# Nanobody variants against a Salinibacter DUF4279 domain-containing protein

Target sequence: MPDDASNEPVRFGFSATLRVLCAADRHDEIETVTGLTPTHQHEHGDPGLLGRPWPKDLWVLESPLPRGAPLDKHLGGLWERVQPHQAFFRELAAEDGIDVDLFCGYRSDCAECGFEVQPEALEIVQALPIPLEVSVVFE

Starting nanobody, numbered sequentially along the chain: QVQLVESGGGMVQPGGSLRLSCAASGFLVRSSFMSWVRRAPGKGPEWVSYITLRSDNTIYADSVKGRFTISRDNAKNTLYLQMNSLKPEDTALYYCARQFFEGGELISYWGQGTQVTVSS

Folding the sequences together gives this model.
Amino acid sequence: MPDDASNEPVRFGFSATLRVLCAADRHDEIETVTGLTPTHQHEHGDPGLLGRPWPKDLWVLESPLPRGAPLDKHLGGLWERVQPHQAFFRELAAEDGIDVDLFCGYRSDCAECGFEVQPEALEIVQALPIPLEVSVVFE
Amino acid sequence: QVQLVESGGGMVQPGGSLRLSCAASGFLVRSSFMSWVRRAPGKGPEWVSYITLRSDNTIYADSVKGRFTISRDNAKNTLYLQMNSLKPEDTALYYCARQFFEGGELISYWGQGTQVTVSS
């Protein structure tokens, strides 16, 4: 932030988020079809950075686990919630104009840290199918 | 480590062009909301342009619309701002910014900025 000497507060550990970037008219359908309550959503036109409007809808479902839980548990927890609706998410992921991915964060204060992902934790990635992105930040 | 490094600034005459680059590391540009923001001398930050994640949906501040173009090269993990028909009013320190949602909050990372000076 040009006038702000600090970025957002540091939160160590893992996070995992299913992200759906939609056209304006599909946002309500996700909740209607799946019954899943998003962790965050915004619509096209809502205020974004410095009050400027967002150009697209966003719907996200974040793993509710504490950041200290291993990445495997975050992914497995998301899969448990998504699995009953996998056909719907698969159709969304395949549709032109819609982007669906799985965004994982790993923030560490240890430069020699790492993580392991067991095959079962990758079921959500394979079933939909969608890309898995891992953002790694060492502080 | 997440890093955003802007470059391509400099001095240019009115009517000239510059292309700014923002080299990113520690994350994928294609998977983040990316913006250009500028700060003119003695003024607060002004948003310039926005590009959404994965698709190239773009939006511009009215003051730069038609003159500036935001783009990205995913293979090089780099964000660009093509600035044409530059005016003295475009003189500012230009920053790239990365945004994403995590834990229900919007998280922002900023580069150090690159100076653009349009001399009349």

Every structure and binding verdict here comes from computation rather than experiment.

## p.Phe33Arg

True or false: p.Phe33Arg makes the nanobody bind less well than the starting design.

Prediction: True, it binds less well. Neither residue at this CDR1 position yields a reliable pose, so contacts cannot explain the loss. The starting design remains the incumbent, the best so far and the base for the next variant.

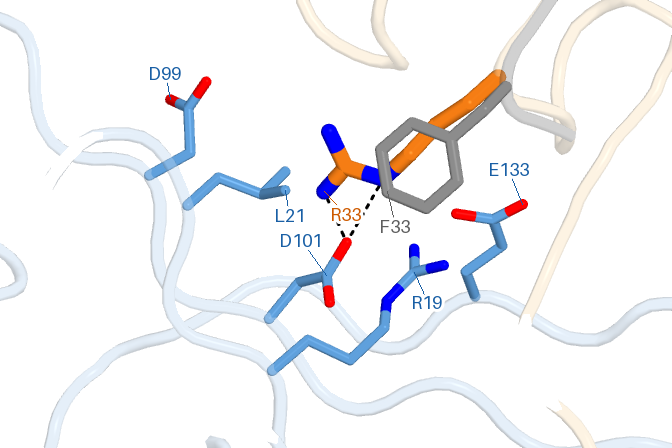
Overlay of p.Phe33Arg, with the old side chain gray, the new one orange, and target residues including Arg19 and Leu21 blue. The close-ups each come from a single predicted structure, whose polar contacts are dashed; the text goes by what most predictions agree on, which may be fewer bonds.

## p.Ser31His

Would p.Ser31His strengthen the binder's grip?

Prediction: No, it weakens it. Histidine adds bulk to CDR1, but the binder's placement is uncertain before and after.

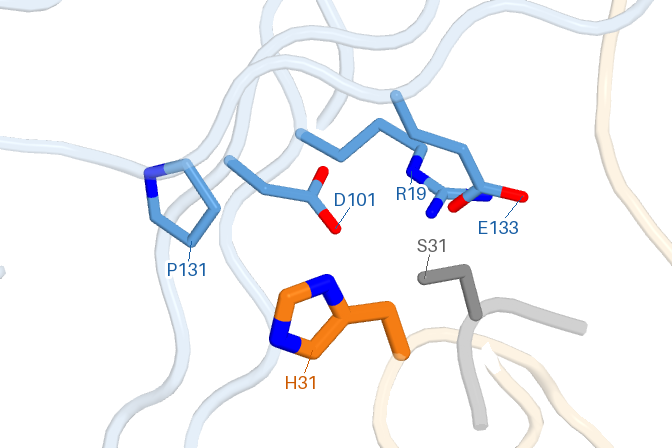
p.Ser31His with target Arg19, Asp101 and Glu133.

## p.Ser31Asp

Quick check on p.Ser31Asp: gain, loss, or wash?

Prediction: Loss. The same position now carries a negative charge, again without a trustworthy structure to interpret.

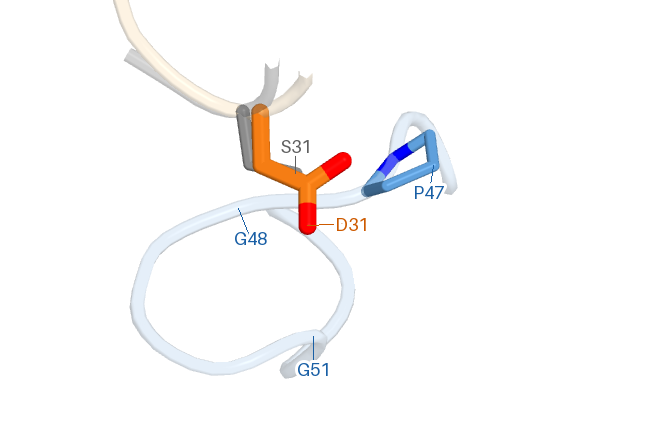
Overlay of p.Ser31Asp with target Pro47, Gly48 and Gly51.

## p.Glu102Tyr + p.Leu106Lys + p.Tyr109Leu

Is p.Glu102Tyr + p.Leu106Lys + p.Tyr109Leu an upgrade?

Prediction: No, a downgrade. CDR3 becomes more positive, but the pose stays unresolved and no single replacement can be blamed.

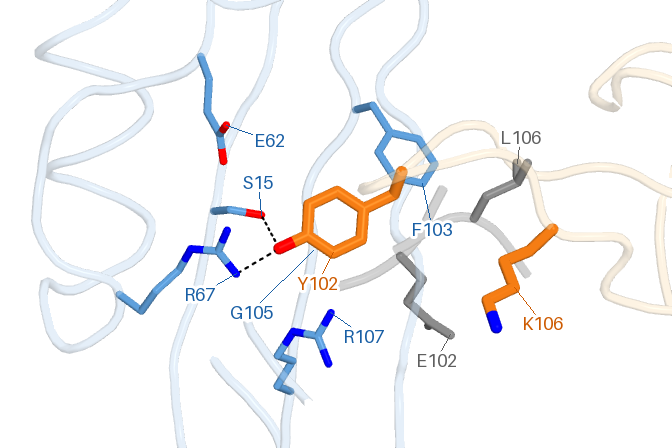
Overlay of p.Glu102Tyr + p.Leu106Lys with target Ser15, Arg67 and Arg107.

## p.Phe33Glu

True or false: with p.Phe33Glu, binding falls below the incumbent's.

Prediction: False; it binds about as well. An acid is tolerated where arginine is not, though the uncertain pose hides why. Phe33 stays.

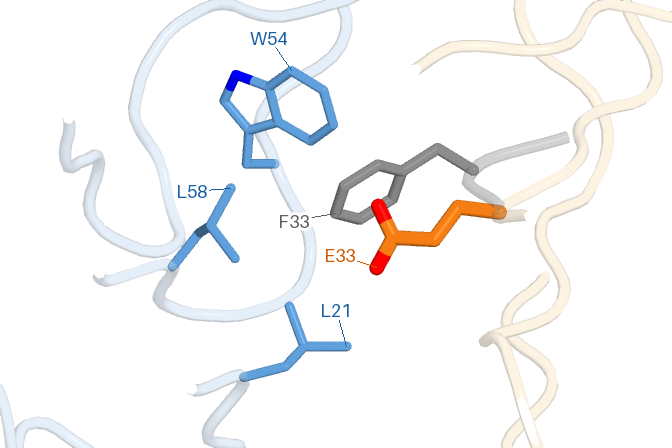
p.Phe33Glu with target Leu21, Trp54 and Leu58.

## p.Ser31Phe

Would p.Ser31Phe tighten binding?

Prediction: No, it loosens it. There are still no dependable contacts, but losses with histidine, aspartate and phenylalanine suggest limited room here.

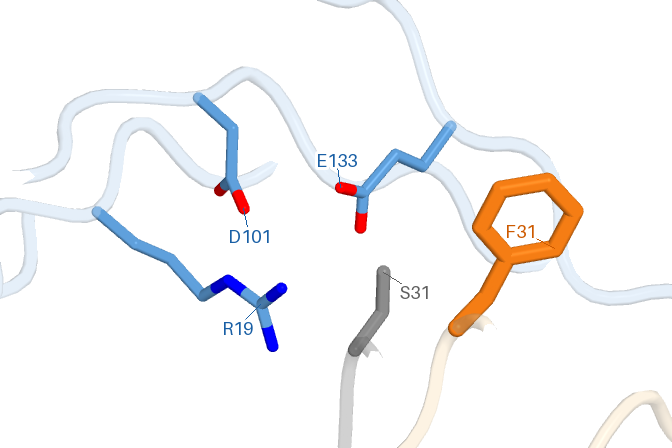
p.Ser31Phe with target Arg19, Asp101 and Glu133.

## p.Asn57Thr

Is p.Asn57Thr a gain, a loss, or a wash?

Prediction: Gain. A credible pose emerges, with Thr57 in CDR2 resting against target Lys56. Threonine's methyl group may suit the lysine's hydrocarbon stem. This variant becomes the incumbent.

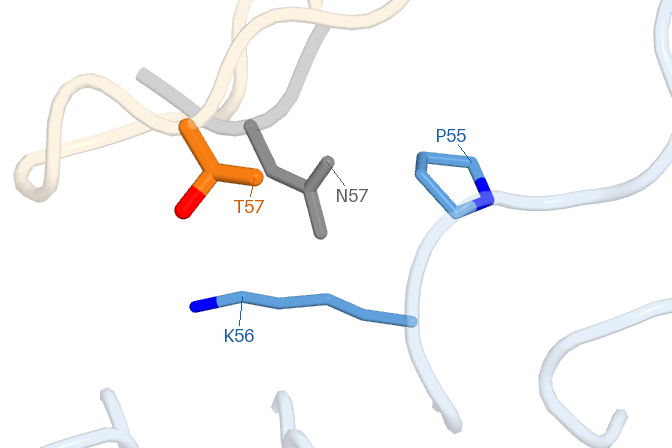
p.Asn57Thr with target Pro55 and Lys56.

## p.Leu53His + p.Arg54His + p.Arg98Gln

Is p.Leu53His + p.Arg54His + p.Arg98Gln an upgrade?

Prediction: No, more of a sidegrade. In CDR2, His53 keeps leucine's contact with target Leu21 and adds Arg19, while His54 leaves target Pro131 and hydrogen-bonds to Asp101 and Glu133. In CDR3, Gln98 loses arginine's glancing contact with target Phe103 and Ser135. These effects may cancel, and the incumbent stands.

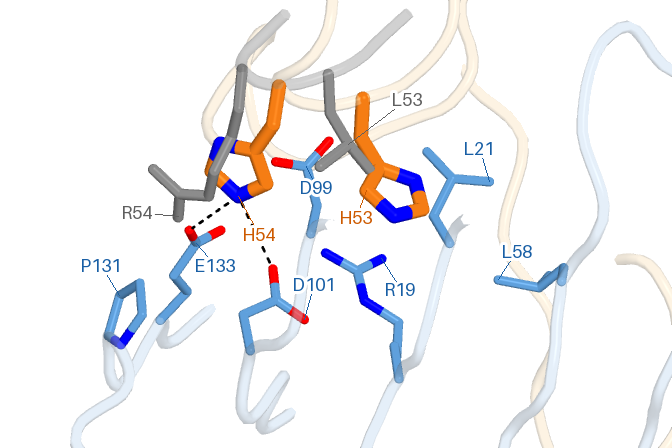
p.Leu53His + p.Arg54His with target Arg19, Leu21, Asp101 and Glu133.

## p.Leu53Lys

True or false: p.Leu53Lys weakens binding.

Prediction: True. Leu53 lies against target Leu21, whereas with lysine the pose becomes uncertain. A charged tip probably suits this greasy contact poorly.

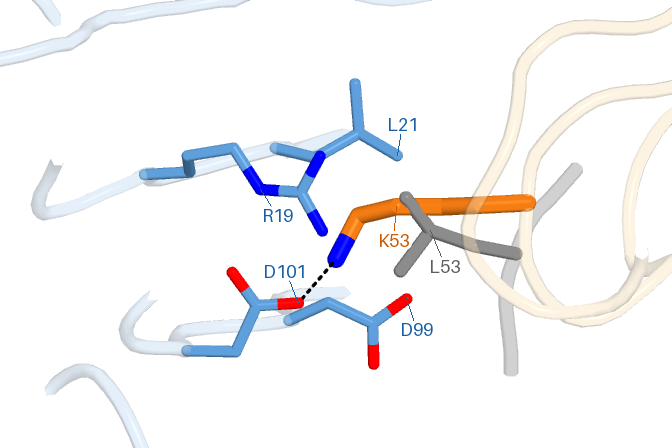
p.Leu53Lys with target Arg19 and Leu21.

## p.Tyr50Leu

Would p.Tyr50Leu strengthen the grip?

Prediction: Yes, it strengthens binding. In CDR2, tyrosine touches target Pro55, while leucine reaches both Pro55 and Trp54. The smaller, branched side chain may nestle better against these rings. This is the new incumbent.

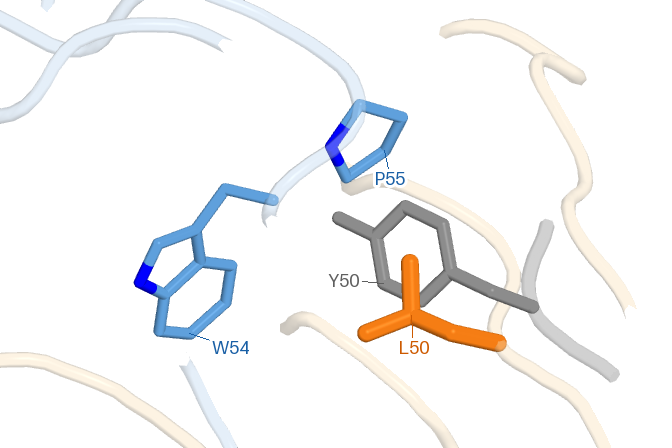
p.Tyr50Leu with target Trp54 and Pro55.

## p.Leu28Thr + p.Arg54Tyr + p.Gln99Glu

Quick check on p.Leu28Thr + p.Arg54Tyr + p.Gln99Glu: gain, loss, or wash?

Prediction: A large gain. Thr28 in CDR1 hydrogen-bonds to target Glu133, which leucine merely touches. Tyr54 trades arginine's salt bridges to target Asp99 and Asp101 for a hydrogen bond to Asp101, still leaning on both. Glu99 in CDR3 retains contact with target Leu49 and adds a salt bridge to Arg52.

Better-matched polar partners may explain the gain, but the pose also shifts, and no replacement earns sole credit. All three carry forward.

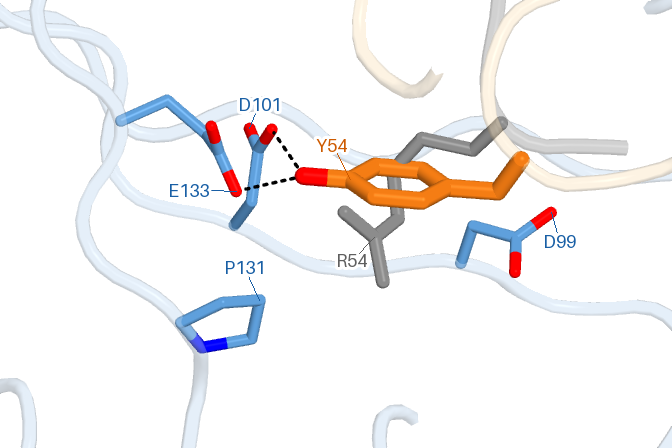
p.Arg54Tyr with target Asp99, Asp101 and Glu133.

## p.Phe33Leu + p.Phe100Tyr + p.Ser108Arg

Is p.Phe33Leu + p.Phe100Tyr + p.Ser108Arg an upgrade?

Prediction: No, a steep downgrade. Leu33 still meets target Trp54 but loses Leu21. In CDR3, Tyr100 stays on target Phe103 and adds a hydrogen bond to Arg107, while Arg108, like serine, touches target Leu49. Lost packing or a charge beside leucine could be responsible; this variant cannot separate the effects.

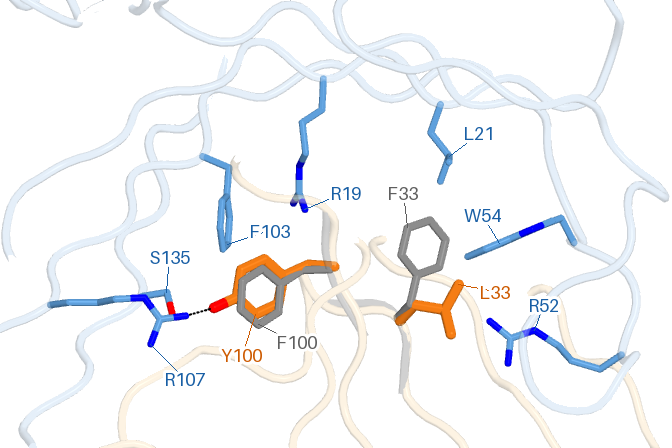
p.Phe33Leu + p.Phe100Tyr with target Leu21, Trp54, Phe103 and Arg107.

## p.Ser55Trp

True or false: with p.Ser55Trp, the nanobody binds less well than the incumbent.

Prediction: True, far less well. Ser55 in CDR2 hydrogen-bonds to target Lys56. Tryptophan forfeits that bond and finds no lasting partner, suggesting that a small polar residue fits better.

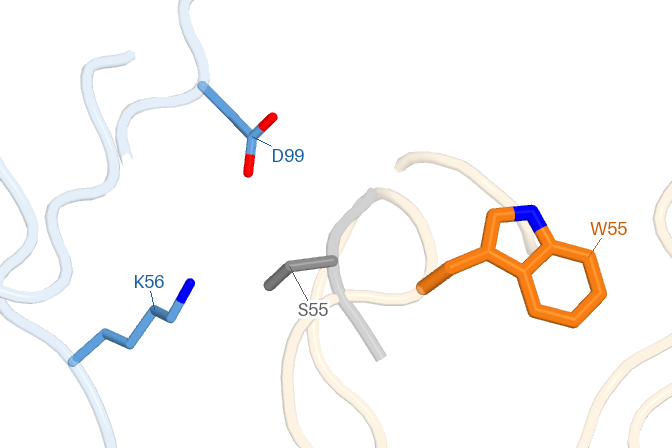
p.Ser55Trp with target Lys56 and Asp99.

## p.Glu102Tyr

Would p.Glu102Tyr alone strengthen the grip?

Prediction: No, it weakens it. Glu102 in CDR3 forms salt bridges with target Arg67 and Arg107 and a hydrogen bond with Ser15. Tyrosine touches Ser15 and hydrogen-bonds to Arg67, but lacks the negative charge this basic patch appears to prefer.

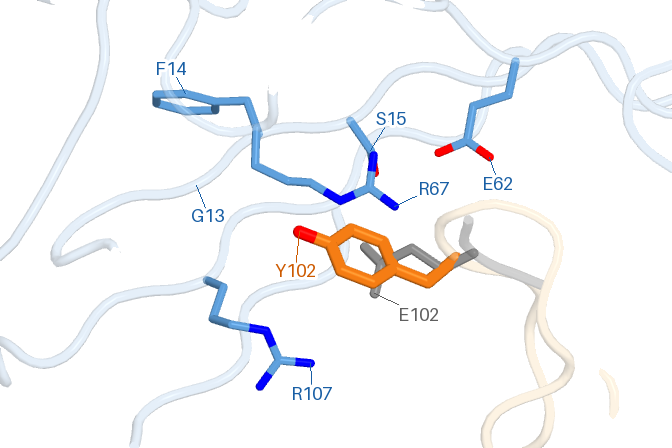
p.Glu102Tyr with target Ser15, Arg67 and Arg107.

## p.Arg98Thr

Gain, loss, or wash for p.Arg98Thr?

Prediction: A large loss. Arg98 hydrogen-bonds to target Ser135, and threonine seems too short to reach. Other contacts vanish too, including binder Phe101 against target Trp54, so arginine may help position CDR3. Glutamine here is tolerated earlier, but alongside other replacements and before the pose shifts.

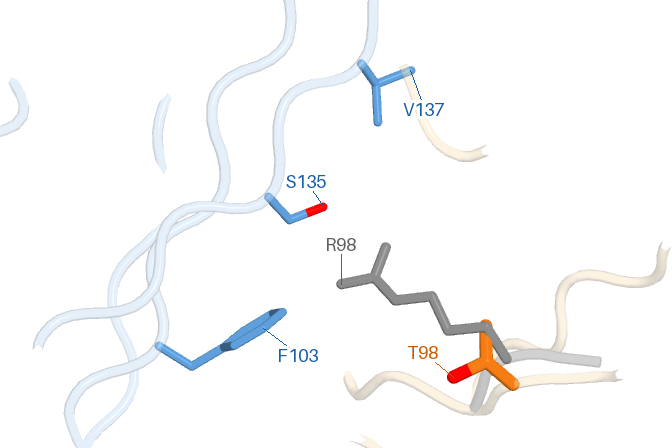
p.Arg98Thr with target Phe103, Ser135 and Val137.

## p.Ser31Gly

Is p.Ser31Gly an upgrade?

Prediction: Yes, an upgrade. Glycine gives up serine's hydrogen bond to target Glu133 but keeps the backbone bond to Arg19. Elsewhere, binder Trp47 and Ile59 gain contact with target Pro53, and binder Leu50 regains target Trp54. Removing the side chain may let the binder settle more snugly, consistent with the earlier losses from larger residues. Gly31 joins the incumbent.

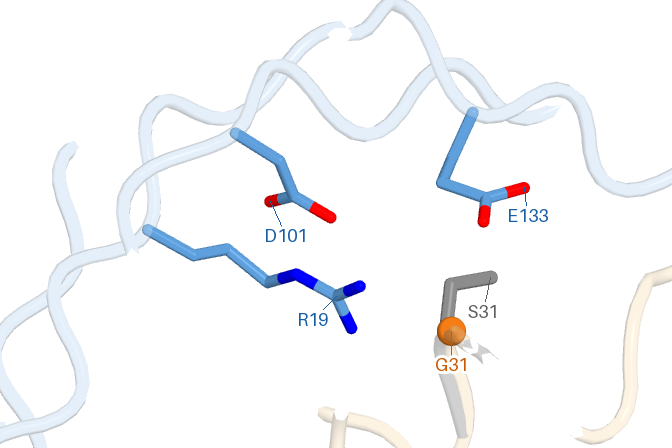
p.Ser31Gly with target Arg19, Asp101 and Glu133.

## p.Tyr54Ile

True or false: p.Tyr54Ile leaves binding weaker than the incumbent's.

Prediction: True. Isoleucine still touches target Asp99 and Asp101 and adds Arg19 and Leu21, but loses tyrosine's hydrogen bonds to Asp101 and Glu133. This acidic patch seems to favor a hydrogen-bond donor, which arginine and histidine also offer.

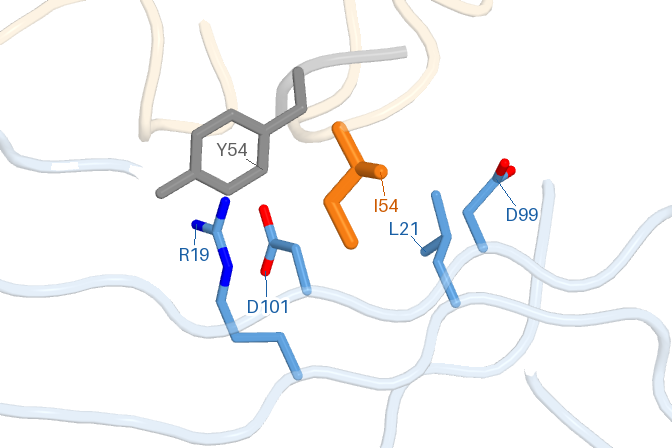
Overlay of p.Tyr54Ile with target Arg19, Leu21, Asp99 and Asp101.

## What this target wants from a binder

The best variant carries p.Leu28Thr + p.Ser31Gly + p.Tyr50Leu + p.Arg54Tyr + p.Asn57Thr + p.Gln99Glu. It has a confidently modelled interface and is predicted to bind far better than the start.

Final sequence: QVQLVESGGGMVQPGGSLRLSCAASGFTVRGSFMSWVRRAPGKGPEWVSLITLYSDTTIYADSVKGRFTISRDNAKNTLYLQMNSLKPEDTALYYCAREFFEGGELISYWGQGTQVTVSS

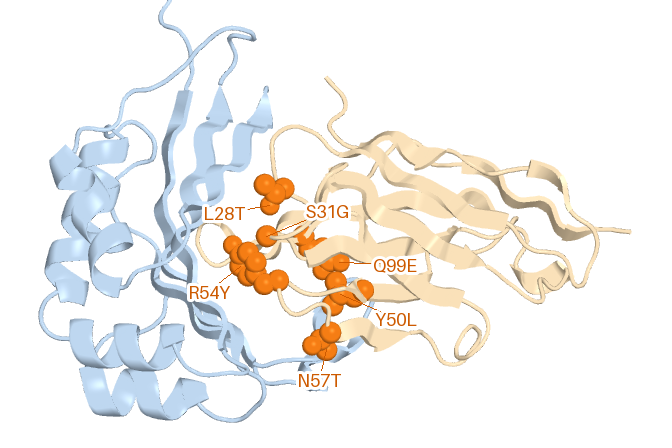
The final complex, with the target pale blue, the binder pale orange, and side chains that differ from the start as orange spheres.

The predictions favor compact side chains with nonpolar surface at binder positions 50 and 57, where leucine and threonine cover the target around Trp54, Pro55 and Lys56. Binder Phe33 and Leu53 pack against target Leu21, and glycine fares best among the residues tried at position 31. Framework residues Val37, Pro45, Trp47 and Trp110 surround target Leu50, although no variant tests them.

For the polar patches, the predictions favor complementary partners. Binder Thr28 and Tyr54 offer hydroxyls to target acids, while Glu99 and Glu102 pair with target Arg52 and Arg107. The long binder Arg98 reaches target Ser135.

The predictions argue against anything larger than serine at binder position 31, a positive charge at 33 or 53, a purely nonpolar residue at 54, bulk at 55, a short side chain at 98, and losing the acid at 102.